User: The target is a restriction endonuclease PLD domain-containing protein from Streptococcaceae, and the binder is a minibinder.
Target sequence: MLIGGNMLYYEGLEEVIFSKHELLSEEPDELVVISGFLGPAPVERLNELSDMKITVIGGMYPRGLDARLWSSLERISKESNHIDILFTNCEIHSKIYIWKKQGKTLGALIGSANFSSNGLRTDYRESLADATRDTFAPLNTYYKFVLDKKNLKSPI
Starting binder sequence: DIAAALKEFRQSGESSSGRRARRKEFVRDMMKPLRAYASKNGKKQSISALVDDLVSELISEAGLSDDDEARRFRVLLRMMFSQVYSDQ

Predicted starting complex, target first:
């Protein structure tokens, strides 16, 4: 009989993401959000997480993004001192959420859910899974790779 | 114990910030009983099977009839169990 396994989430994904920091073994000081698409509502909600430095990376906007979305994201980033919003210069479809403390990964979620209302609020349509500890170092390597590809793109 | 704490949390009529504070307290108070439960049962079954059964029972015993509230607690309990097993 097999015992254990990674927890899979397929409902309440927004609650999972915004509650994860409360459940980790240590208090995280950093959150990294890698998502293909971004929605302004969950990005604005990151202001509830003021104890962490937050980096949000949109991967599906190398040719620019809608002006209304851009204006919303720019305002959120400007009004916050702890949220940075970045965009990649090639298409990245990953959906990865990483909590860190002093550079060490405490936990991560990997799955299909974009950081948007549609991705997070449609139960049984998307899923996220807890990453295993043996993937923490590869995840950090991937995150640094994604940052090397970032450029701001504007649909204007 | 777990069901009683869930019922107490549900009866709070607090603001959004009050609910966040109560959730933090609930998580803190529940981790120890959940570790005890997992230690007794988790080595013989998959975590998902144990969580689904226990969560369904707790929701029923606590009398949670609001689908949104029950959903939120189901999700929270799954996260707490995940952390419990990760810590082992």
């Amino acid at each position: 009989m097999l015992i254990g396994g990674n927890m899979l989430y397929y409902e309440g994904l927004e609650e999972v993401i915004f509650s994860k920091h409360e459940l980790l073994s240590e208090e995280p000081d950093e959150l990294v959000v890698i998502s293909g698409f971004l929605g302004p509502a969950p990005v604005e909600r990151l202001n509830e997480l003021s104890d962490m430095k937050i980096t949000v990376i949109g991967g599906m906007y190398p040719r620019g993004l809608d002006a209304r979305l851009w204006s919303s994201l720019e305002r959120i980033s400007k009004e916050s001192n702890h949220i940075d919003i970045l965009f990649t210069n090639c298409e990245i479809h990953s959906k990865i959420y990483i909590w860190k403390k002093q550079g060490k990964t405490l936990g991560a979620l990997i799955g299909s859910a974009n950081f948007s209302s549609n991705g997070l609020r449609t139960d049984y349509r998307e899923s996220l899974a807890d990453a295993t500890r043996d993937t923490f170092a590869p995840l950090n390597t991937y995150y640094k790779f994604v940052l090397d590809k970032k450029n701001l793109k504007s649909p204007i | 114990d777990i069901a009683a704490a869930l019922k107490e949390f549900r009866q709070s009529g607090e603001s959004s910030s009050g609910r966040r504070a109560r959730r933090k307290e609930f998580v803190r108070d529940m981790m120890k009983p959940l570790r005890a439960y997992a230690s007794k049962n988790g080595k013989k079954q998959s975590i998902s099977a144990l969580v689904d059964d226990l969560v369904s029972e707790l929701i029923s015993e606590a009398g949670l009839s609001d689908d949104d509230e029950a959903r939120r607690f189901r999700v929270l309990l799954r996260m707490m169990f995940s952390q419990v097993y990760s810590d082992q």
Everything here is computed, not measured: the structures are modelled, and binding is predicted from how a model scores the interface. Take the starting design as the incumbent. Could R71E with R78A weaken the interaction with the target?

Reply: Both positions are on the binder's helix 4. Arg71 forms salt bridges with the target's Glu15 and Asp123, and Arg78 lies against Met7. Yes, the pair is predicted to weaken binding, so the incumbent stays. The model no longer settles on a clear interface, so there are no new contacts to read. A likely reason is charge: Glu71 would put a negative side chain beside two target acids. Ala78 is also too short to cover Met7 as arginine did, and the two effects can't be separated here.

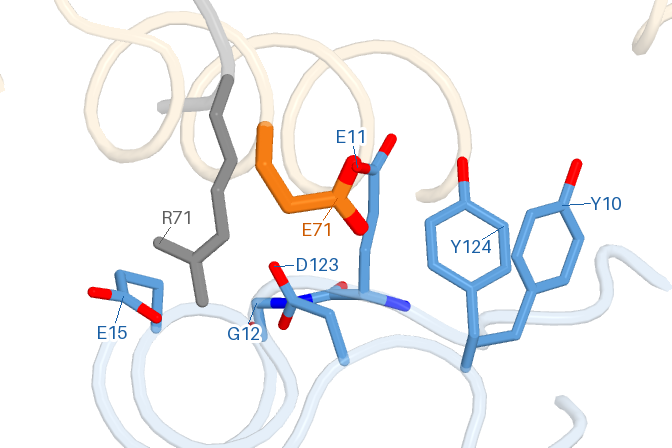
R71E laid onto the earlier design's pose, with the old side chain gray, the new one orange and target residues including Glu15 and Asp123 blue. Here and below, any dashes link polar atoms that lie close in one sampled model; the text follows the consensus of the predictions, so the two can differ.

User: Will V27I with Q88A let the binder engage the target more strongly?

Reply: Val27, on helix 2, rests against the target's Leu23. Gln88, at the binder's C-terminal end, has no lasting contact. Yes, more strongly, by prediction, and this mutant becomes the incumbent. Ile27 now reaches Glu22 as well as Leu23, and Ala88 sits against Leu2. The larger aliphatic side chain probably covers more of the target surface, though the gain belongs to the pair.

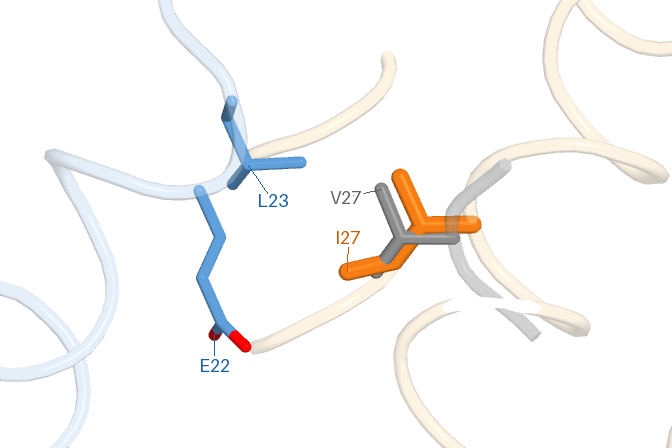
V27I beside the target's Glu22 and Leu23.

User: Explain what S46A with R74K does to the binding of the binder.

Reply: Ser46 is in a loop and only grazes the target's Ile3. Arg74, on helix 4, holds a salt bridge with Glu11. The mutant is predicted to impair binding, and the incumbent is kept. Lys74 still makes the salt bridge, since both side chains are positive, while Ala46 loses its slight contact. Elsewhere, Arg23 and Leu76 gain contacts with Glu22 and Leu23, and Tyr85 loses Gly4. These mixed changes don't clearly explain the drop.

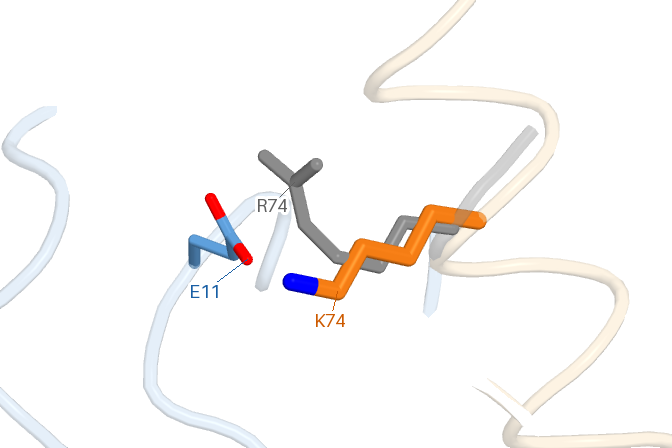
R74K facing the target's Glu11.

User: Is the mutant with Q45F and D87G an improvement over the incumbent for binding the target?

Reply: Gln45, in the same loop as Ser46, has a marginal contact with Ile3. Asp87, near the end of helix 4, lies close to the target's Ser25 and Arg133. No, it's predicted to be a large step backward, and the incumbent remains. The modelled interface is too uncertain to list new contacts. Removing a negative side chain near the positive Arg133 may contribute, but Q45F changes at the same time and could matter as much.

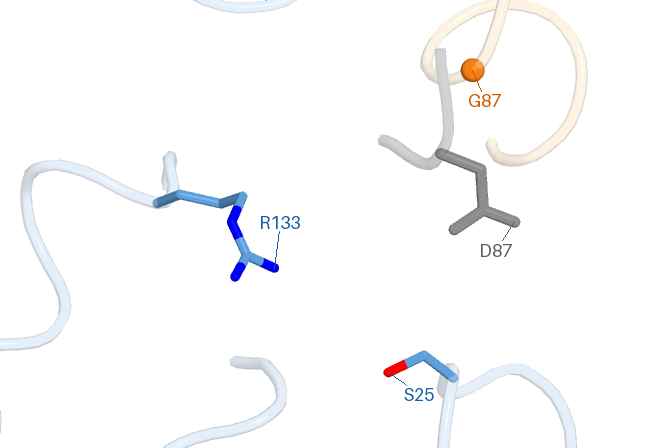
D87G near the target's Ser25 and Arg133.

User: What's V55S with R71M likely to do to binding?

Reply: Val55, on helix 3, doesn't touch the target. Arg71 has a salt bridge with Asp123. Likely nothing: predicted binding is about the same, and the incumbent isn't replaced. Met71 gives up the salt bridge but lies against Glu11 and Gly12, while Ile47 picks up Gly4 and Val75 picks up Val16. The new packing plausibly makes up for the lost charge pairing.

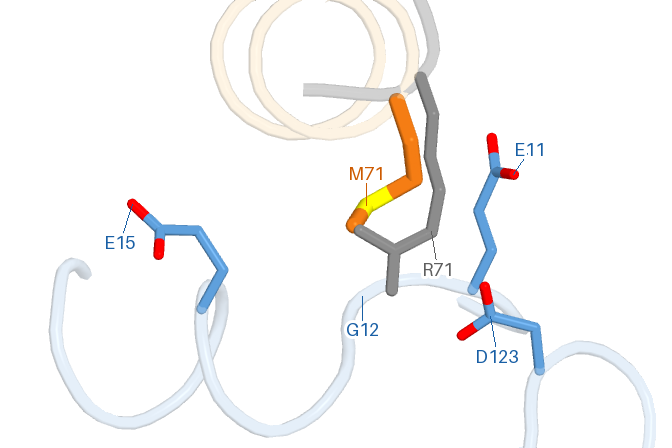
R71M among the target's Glu11, Gly12, Glu15 and Asp123.

User: Could G42A with M79L weaken the interaction with the target?

Reply: Gly42, at the end of helix 2, shares a backbone-to-backbone hydrogen bond with the target's Ile3. Met79, on helix 4, nestles among Tyr9, Val16, Ser19, Lys20 and Leu23. Unlikely; predicted binding should stay similar, and the incumbent carries on. Leu79 keeps all of those neighbors, as might be expected when one hydrophobic side chain replaces another of similar size. Ala42 trades the backbone hydrogen bond for contact with Leu2.

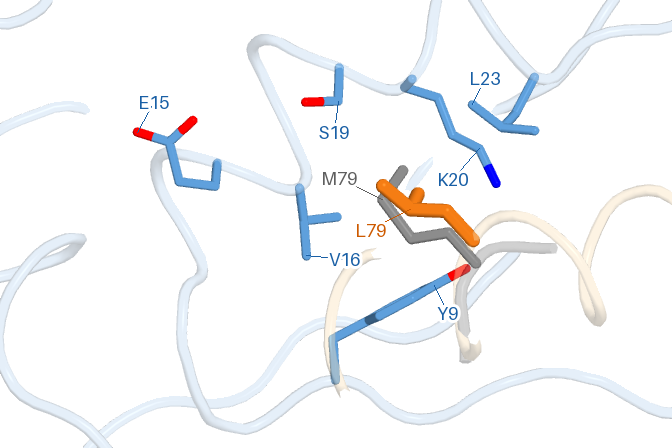
M79L among the target's Tyr9, Val16, Ser19, Lys20 and Leu23.

User: Will S48E, D52L and M79L together let the binder engage the target more strongly?

Reply: Ser48 and Asp52 are on helix 3, and neither has a lasting target contact. Met79 is in the hydrophobic site just described. Yes, more strongly, according to the prediction, and all three edits are carried forward. Glu48 now hydrogen-bonds to Tyr10 and lies against it, and Leu79 keeps most of Met79's neighbors. Leu52 still touches nothing on the target, while Arg78 gains a salt bridge with Glu11. The new polar contact at Tyr10 is a plausible contributor, but the edits aren't tested separately.

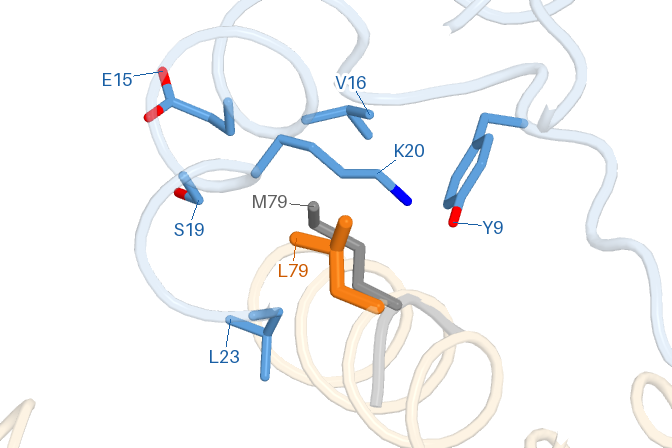
M79L beside the target's Tyr9, Val16, Lys20 and Leu23.

User: Explain what R23Q with L79F does to the binding of the binder.

Reply: Arg23, on helix 2, pairs with Glu22 through a salt bridge and hydrogen-bonds to Ser19. Leu79 fills the site around Tyr9, Val16, Lys20 and Leu23. The mutant is predicted to impair binding severely, so the incumbent holds. No dependable new contacts emerge. Glutamine is neutral and can't replace arginine's salt bridge, which offers one likely reason. Phenylalanine is also bulkier than leucine, but its share of the loss is unknown.

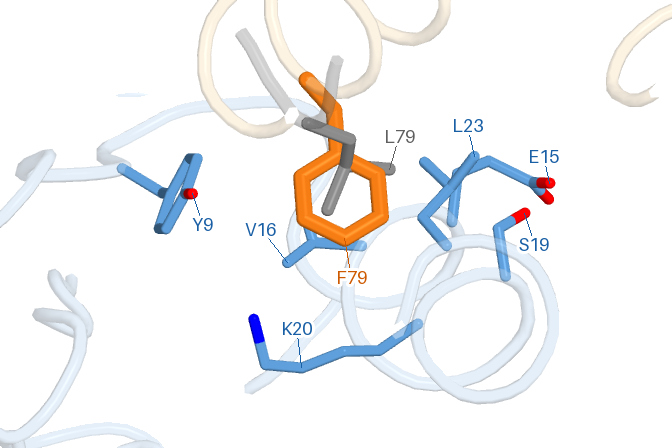
L79F at the site formed by the target's Tyr9, Val16, Lys20 and Leu23.

User: Is the mutant with S82H and A88K an improvement over the incumbent for binding the target?

Reply: Ser82, on helix 4, hydrogen-bonds to the target's Tyr9 and Asp130. Ala88 makes slight contact with Leu2. No, it's a step backward, and a large one by prediction; the incumbent stays in place. The interface can't be modelled with confidence. Histidine is much larger than serine and may not fit where the small side chain did. Lysine also brings a charge near the hydrophobic Leu2, so the blame can't be assigned to either edit.

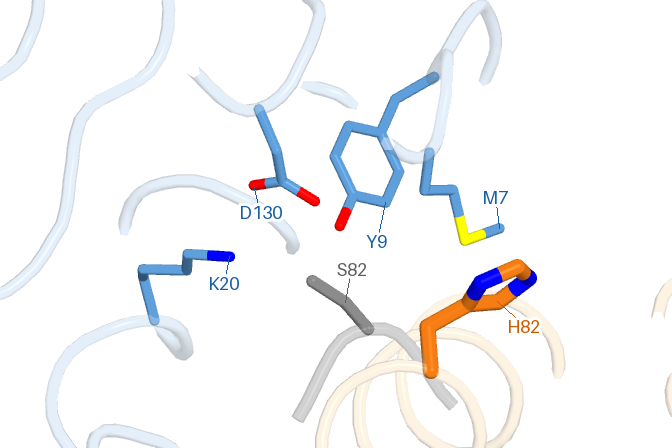
S82H near the target's Met7, Tyr9, Lys20 and Asp130.

User: What's the mutant with R74K, M80R and A88I likely to do to binding?

Reply: Arg74 has its salt bridge with Glu11, Met80 on helix 4 rests against Leu23, and Ala88 lightly meets Leu2. It will likely diminish binding, with a large predicted loss, and none of the three edits is kept. The new contacts are unresolved. Putting a charged arginine where methionine met the hydrophobic Leu23 is a reasonable suspect. Still, the three edits arrive together, and R74K was also part of an earlier mutant that fell short.

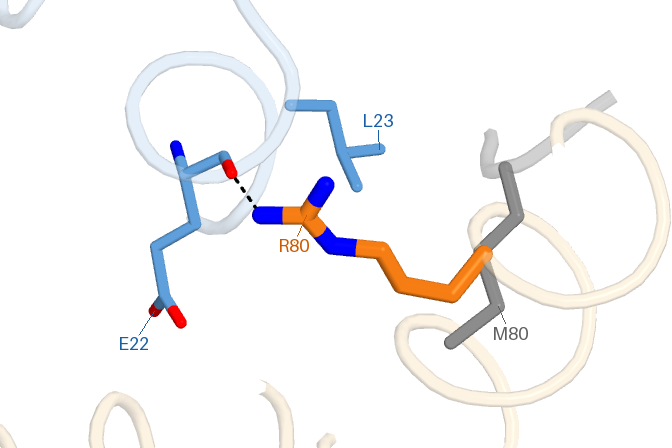
M80R beside the target's Glu22 and Leu23.

User: Could A38L with R71Q weaken the interaction with the target?

Reply: Ala38, on helix 2, lies at the edge of contact with the target's Leu2. Arg71 has its salt bridge with Asp123. Yes, it likely weakens it, with a large predicted drop, and the incumbent is unchanged. The model gives no reliable replacement contacts. Gln71 lacks the positive charge needed for the salt bridge, which may hurt. Whether leucine is too large at position 38 can't be told from this pair.

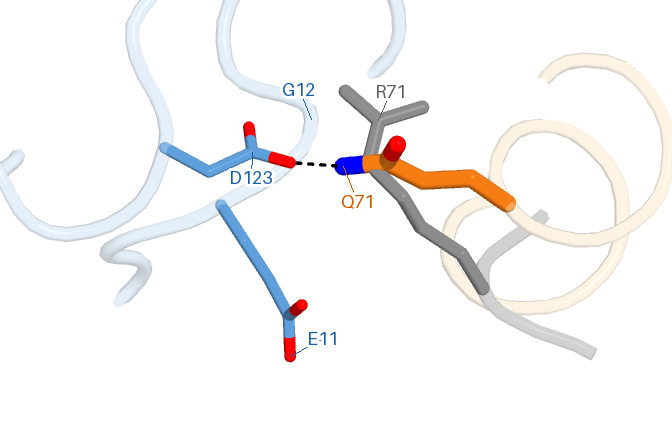
R71Q near the target's Glu11, Gly12 and Asp123.

User: Will A38V with F81I let the binder engage the target more strongly?

Reply: Ala38 is the same residue at the edge of Leu2, and Phe81, on helix 4, has only a faint contact with Met7. Yes, more strongly, by prediction, and the mutant takes over as the incumbent. Val38 now sits firmly against Leu2, and Ile81 does the same with Met7. Val51 and Ser82 also reach Met7, while Arg78 exchanges its salt bridge with Glu11 for a hydrogen bond to the backbone of Leu8. Better hydrophobic cover over Leu2 and Met7 is the likely reason, with credit shared between the edits.

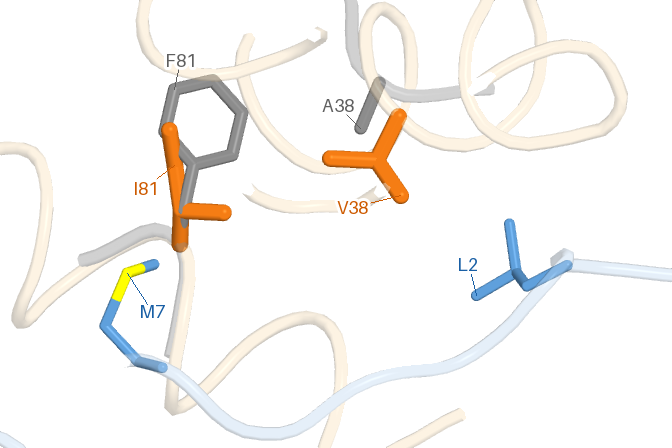
A38V and F81I beside the target's Leu2 and Met7.

User: Explain what G42S with R71M does to the binding of the binder.

Reply: Gly42 has the backbone-to-backbone hydrogen bond with Ile3, and Arg71 the salt bridge with Asp123. Predicted binding is essentially unchanged, so the incumbent remains. Ser42 keeps only a weak contact with Ile3, and Met71 moves from the acid to Gly12. As in the earlier R71M mutant, hydrophobic contact may offset the missing salt bridge.

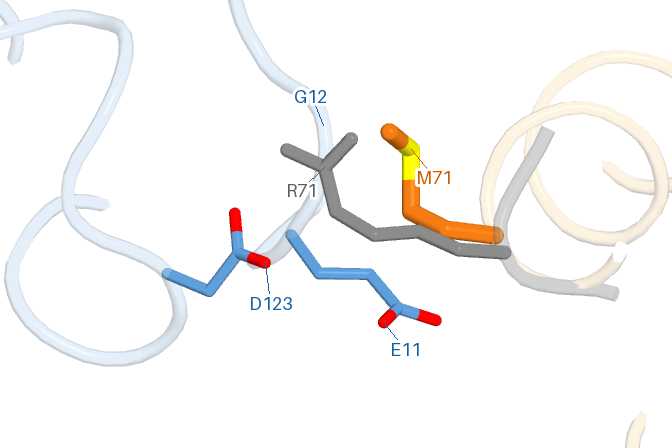
R71M near the target's Glu11, Gly12 and Asp123.

User: Is the mutant with R19Y and R71M an improvement over the incumbent for binding the target?

Reply: Arg19, on helix 2, has no lasting contact with the target. Arg71 still pairs with Asp123. Yes, it's a predicted improvement, and both edits join the incumbent. Met71 lies against Glu11 and Gly12, much as before, while Tyr19 doesn't touch the target either. R71M was roughly neutral in its two earlier pairings, so the gain may depend on R19Y or on the combination. The contacts don't show how.

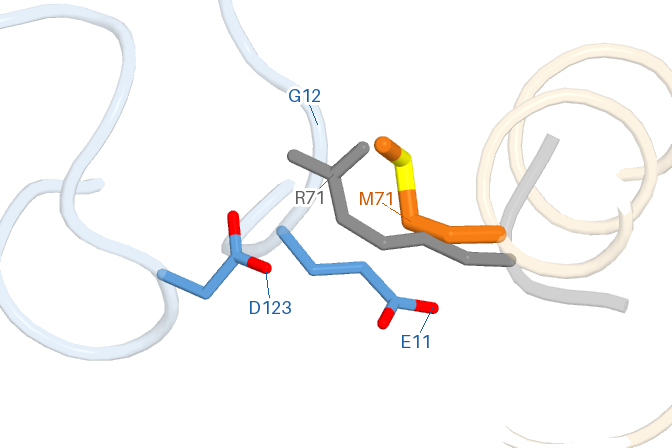
R71M with the target's Glu11, Gly12 and Asp123.

User: What's G42A with S60K likely to do to binding?

Reply: Gly42 again supplies the backbone-to-backbone hydrogen bond with Ile3. Ser60, on helix 3, is clear of the target. The pair will likely diminish binding, by a large predicted margin, and the incumbent is retained. Ala42 touches Leu2 in place of the hydrogen bond, and Lys60 makes no contact. Meanwhile, Arg23 loses its packing with Glu22, Val38 loses Leu2 and Ile47 loses Gly5. These losses fit a looser interface, but they don't show which edit causes it, especially as G42A was tolerated alongside M79L.

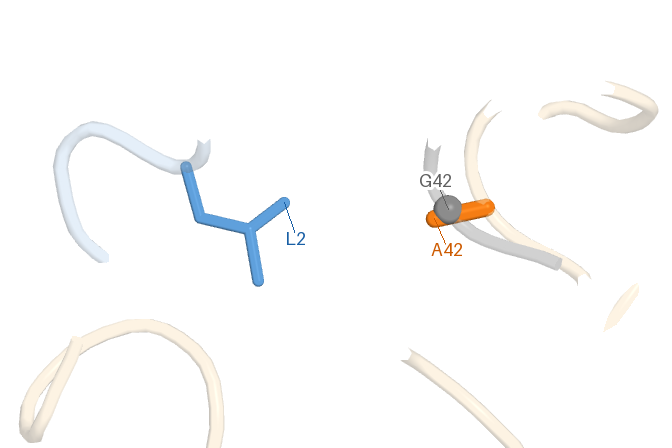
G42A beside the target's Leu2.

User: Could F9Y, M31K and I47Q together weaken the interaction with the target?

Reply: Phe9, on helix 1, and Met31, on helix 2, don't contact the target. Ile47, at the start of helix 3, rests against Gly5 and Met7. Yes, this mutant likely weakens it, with a large predicted loss, and the incumbent stands. Gln47 keeps Met7 and adds a hydrogen bond to that residue's backbone, while its own backbone bonds with Ile3's. Even so, Ile27 loses Glu22, Glu48 loses Tyr10, and Arg78 loses its hydrogen bond to Leu8. Added hydrogen bonds evidently don't guarantee a better prediction; the cause among the three edits is unclear.

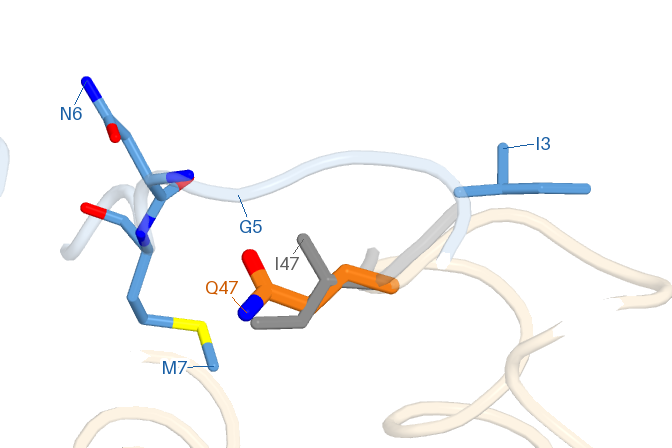
I47Q near the target's Ile3, Gly5, Asn6 and Met7.

User: Will V75N, Y85L and S86N let the binder engage the target more strongly?

Reply: All three are on helix 4. Val75 lies against Gly12, Glu15 and Val16, Tyr85 covers Leu2, and Ser86 hydrogen-bonds to Arg133 through both its backbone and its side chain. No, less strongly, with a large predicted loss, and the incumbent is kept. The new interface isn't resolved well enough to describe. Polar asparagine is a poorer match than valine for Val16, which may be part of the problem, but three contacting positions change at once.

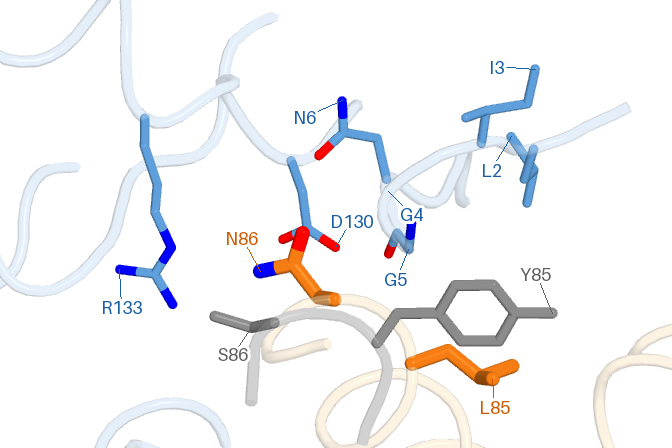
Y85L and S86N near the target's Leu2, Ile3, Asp130 and Arg133.

User: Explain what G42A with S86A does to the binding of the binder.

Reply: Gly42 has its backbone link to Ile3, and Ser86 its backbone and side-chain hydrogen bonds to Arg133. The mutant is predicted to impair binding greatly, so the incumbent survives unchanged. Ala42 only skims Leu2, and Ala86 keeps the backbone hydrogen bond but has no hydroxyl to make the other. Arg23 and Arg72 also lose packing against Glu22 and Glu15, though Ser82 gains a hydrogen bond to Tyr9. The lost side-chain bond at Arg133 is one plausible factor, not an isolated cause.

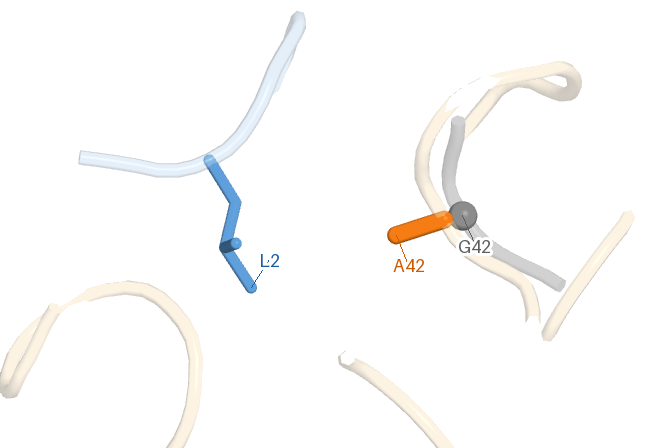
G42A beside the target's Leu2.

User: Which design is the overall best, and what does this target want from a binder?

Reply: The best is the incumbent set by R19Y with R71M, which also carries V27I, Q88A, S48E, D52L, M79L, A38V and F81I. It's predicted to bind far better than the starting design.
Final binder sequence: DIAAALKEFRQSGESSSGYRARRKEFIRDMMKPLRAYVSKNGKKQSIEALVLDLVSELISEAGLSDDDEAMRFRVLLRLMISQVYSDA

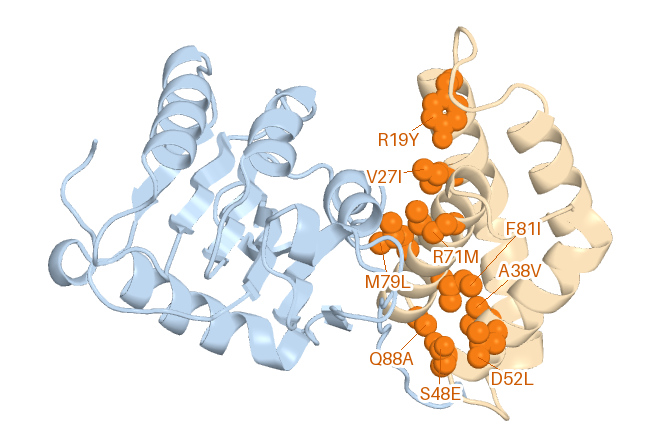
The whole final complex, with the target pale blue, the binder pale orange and the side chains that differ from the start shown as orange spheres.

User: Which positions carry that interface, and what should a designer avoid?

Reply: The predictions favor a hydrophobic face bordered by well-placed charges. At the center, binder position 79 wants a medium-sized hydrophobic side chain for the target's Tyr9, Val16, Lys20 and Leu23. Leucine and methionine both serve; phenylalanine appears only in a mutant that also loses Arg23, so it remains doubtful. Ile27 and Met80 add cover at Leu23, and Val75 does so at Val16.

Near the start of the target chain, Val38 and Tyr85 meet Leu2, while Ile47, Val51 and Ile81 gather around Met7. Aliphatic side chains suit this region, but size may matter: valine at 38 belongs to a winning pair, leucine to a losing one.

The target's acids favor positive partners. Arg23 pairs with Glu15 and Glu22, and Arg74 with Glu11. Keeping arginine at 74 is the cautious choice, since lysine appears only in weaker mutants, always with other edits. Arg78 bridges Met7, Tyr9 and Tyr10 and hydrogen-bonds to Leu8's backbone. Position 71 is more flexible: methionine can replace arginine, but glutamate and glutamine both occur in losing pairs, and glutamate is the clearer charge mismatch.

Polar contacts matter at the edges. Glu48 suits Tyr10, small Ser82 reaches Asp130, and Ser86 holds Arg133. Gly42 is best left alone when possible; its replacements range from neutral to much worse, depending on their companions. The predictions therefore advise against negative charge near Glu15 and Asp123, and urge caution with bulk at Ser82 or polar swaps in the hydrophobic patches. Because most edits came in groups, these are preferences to test, not rules.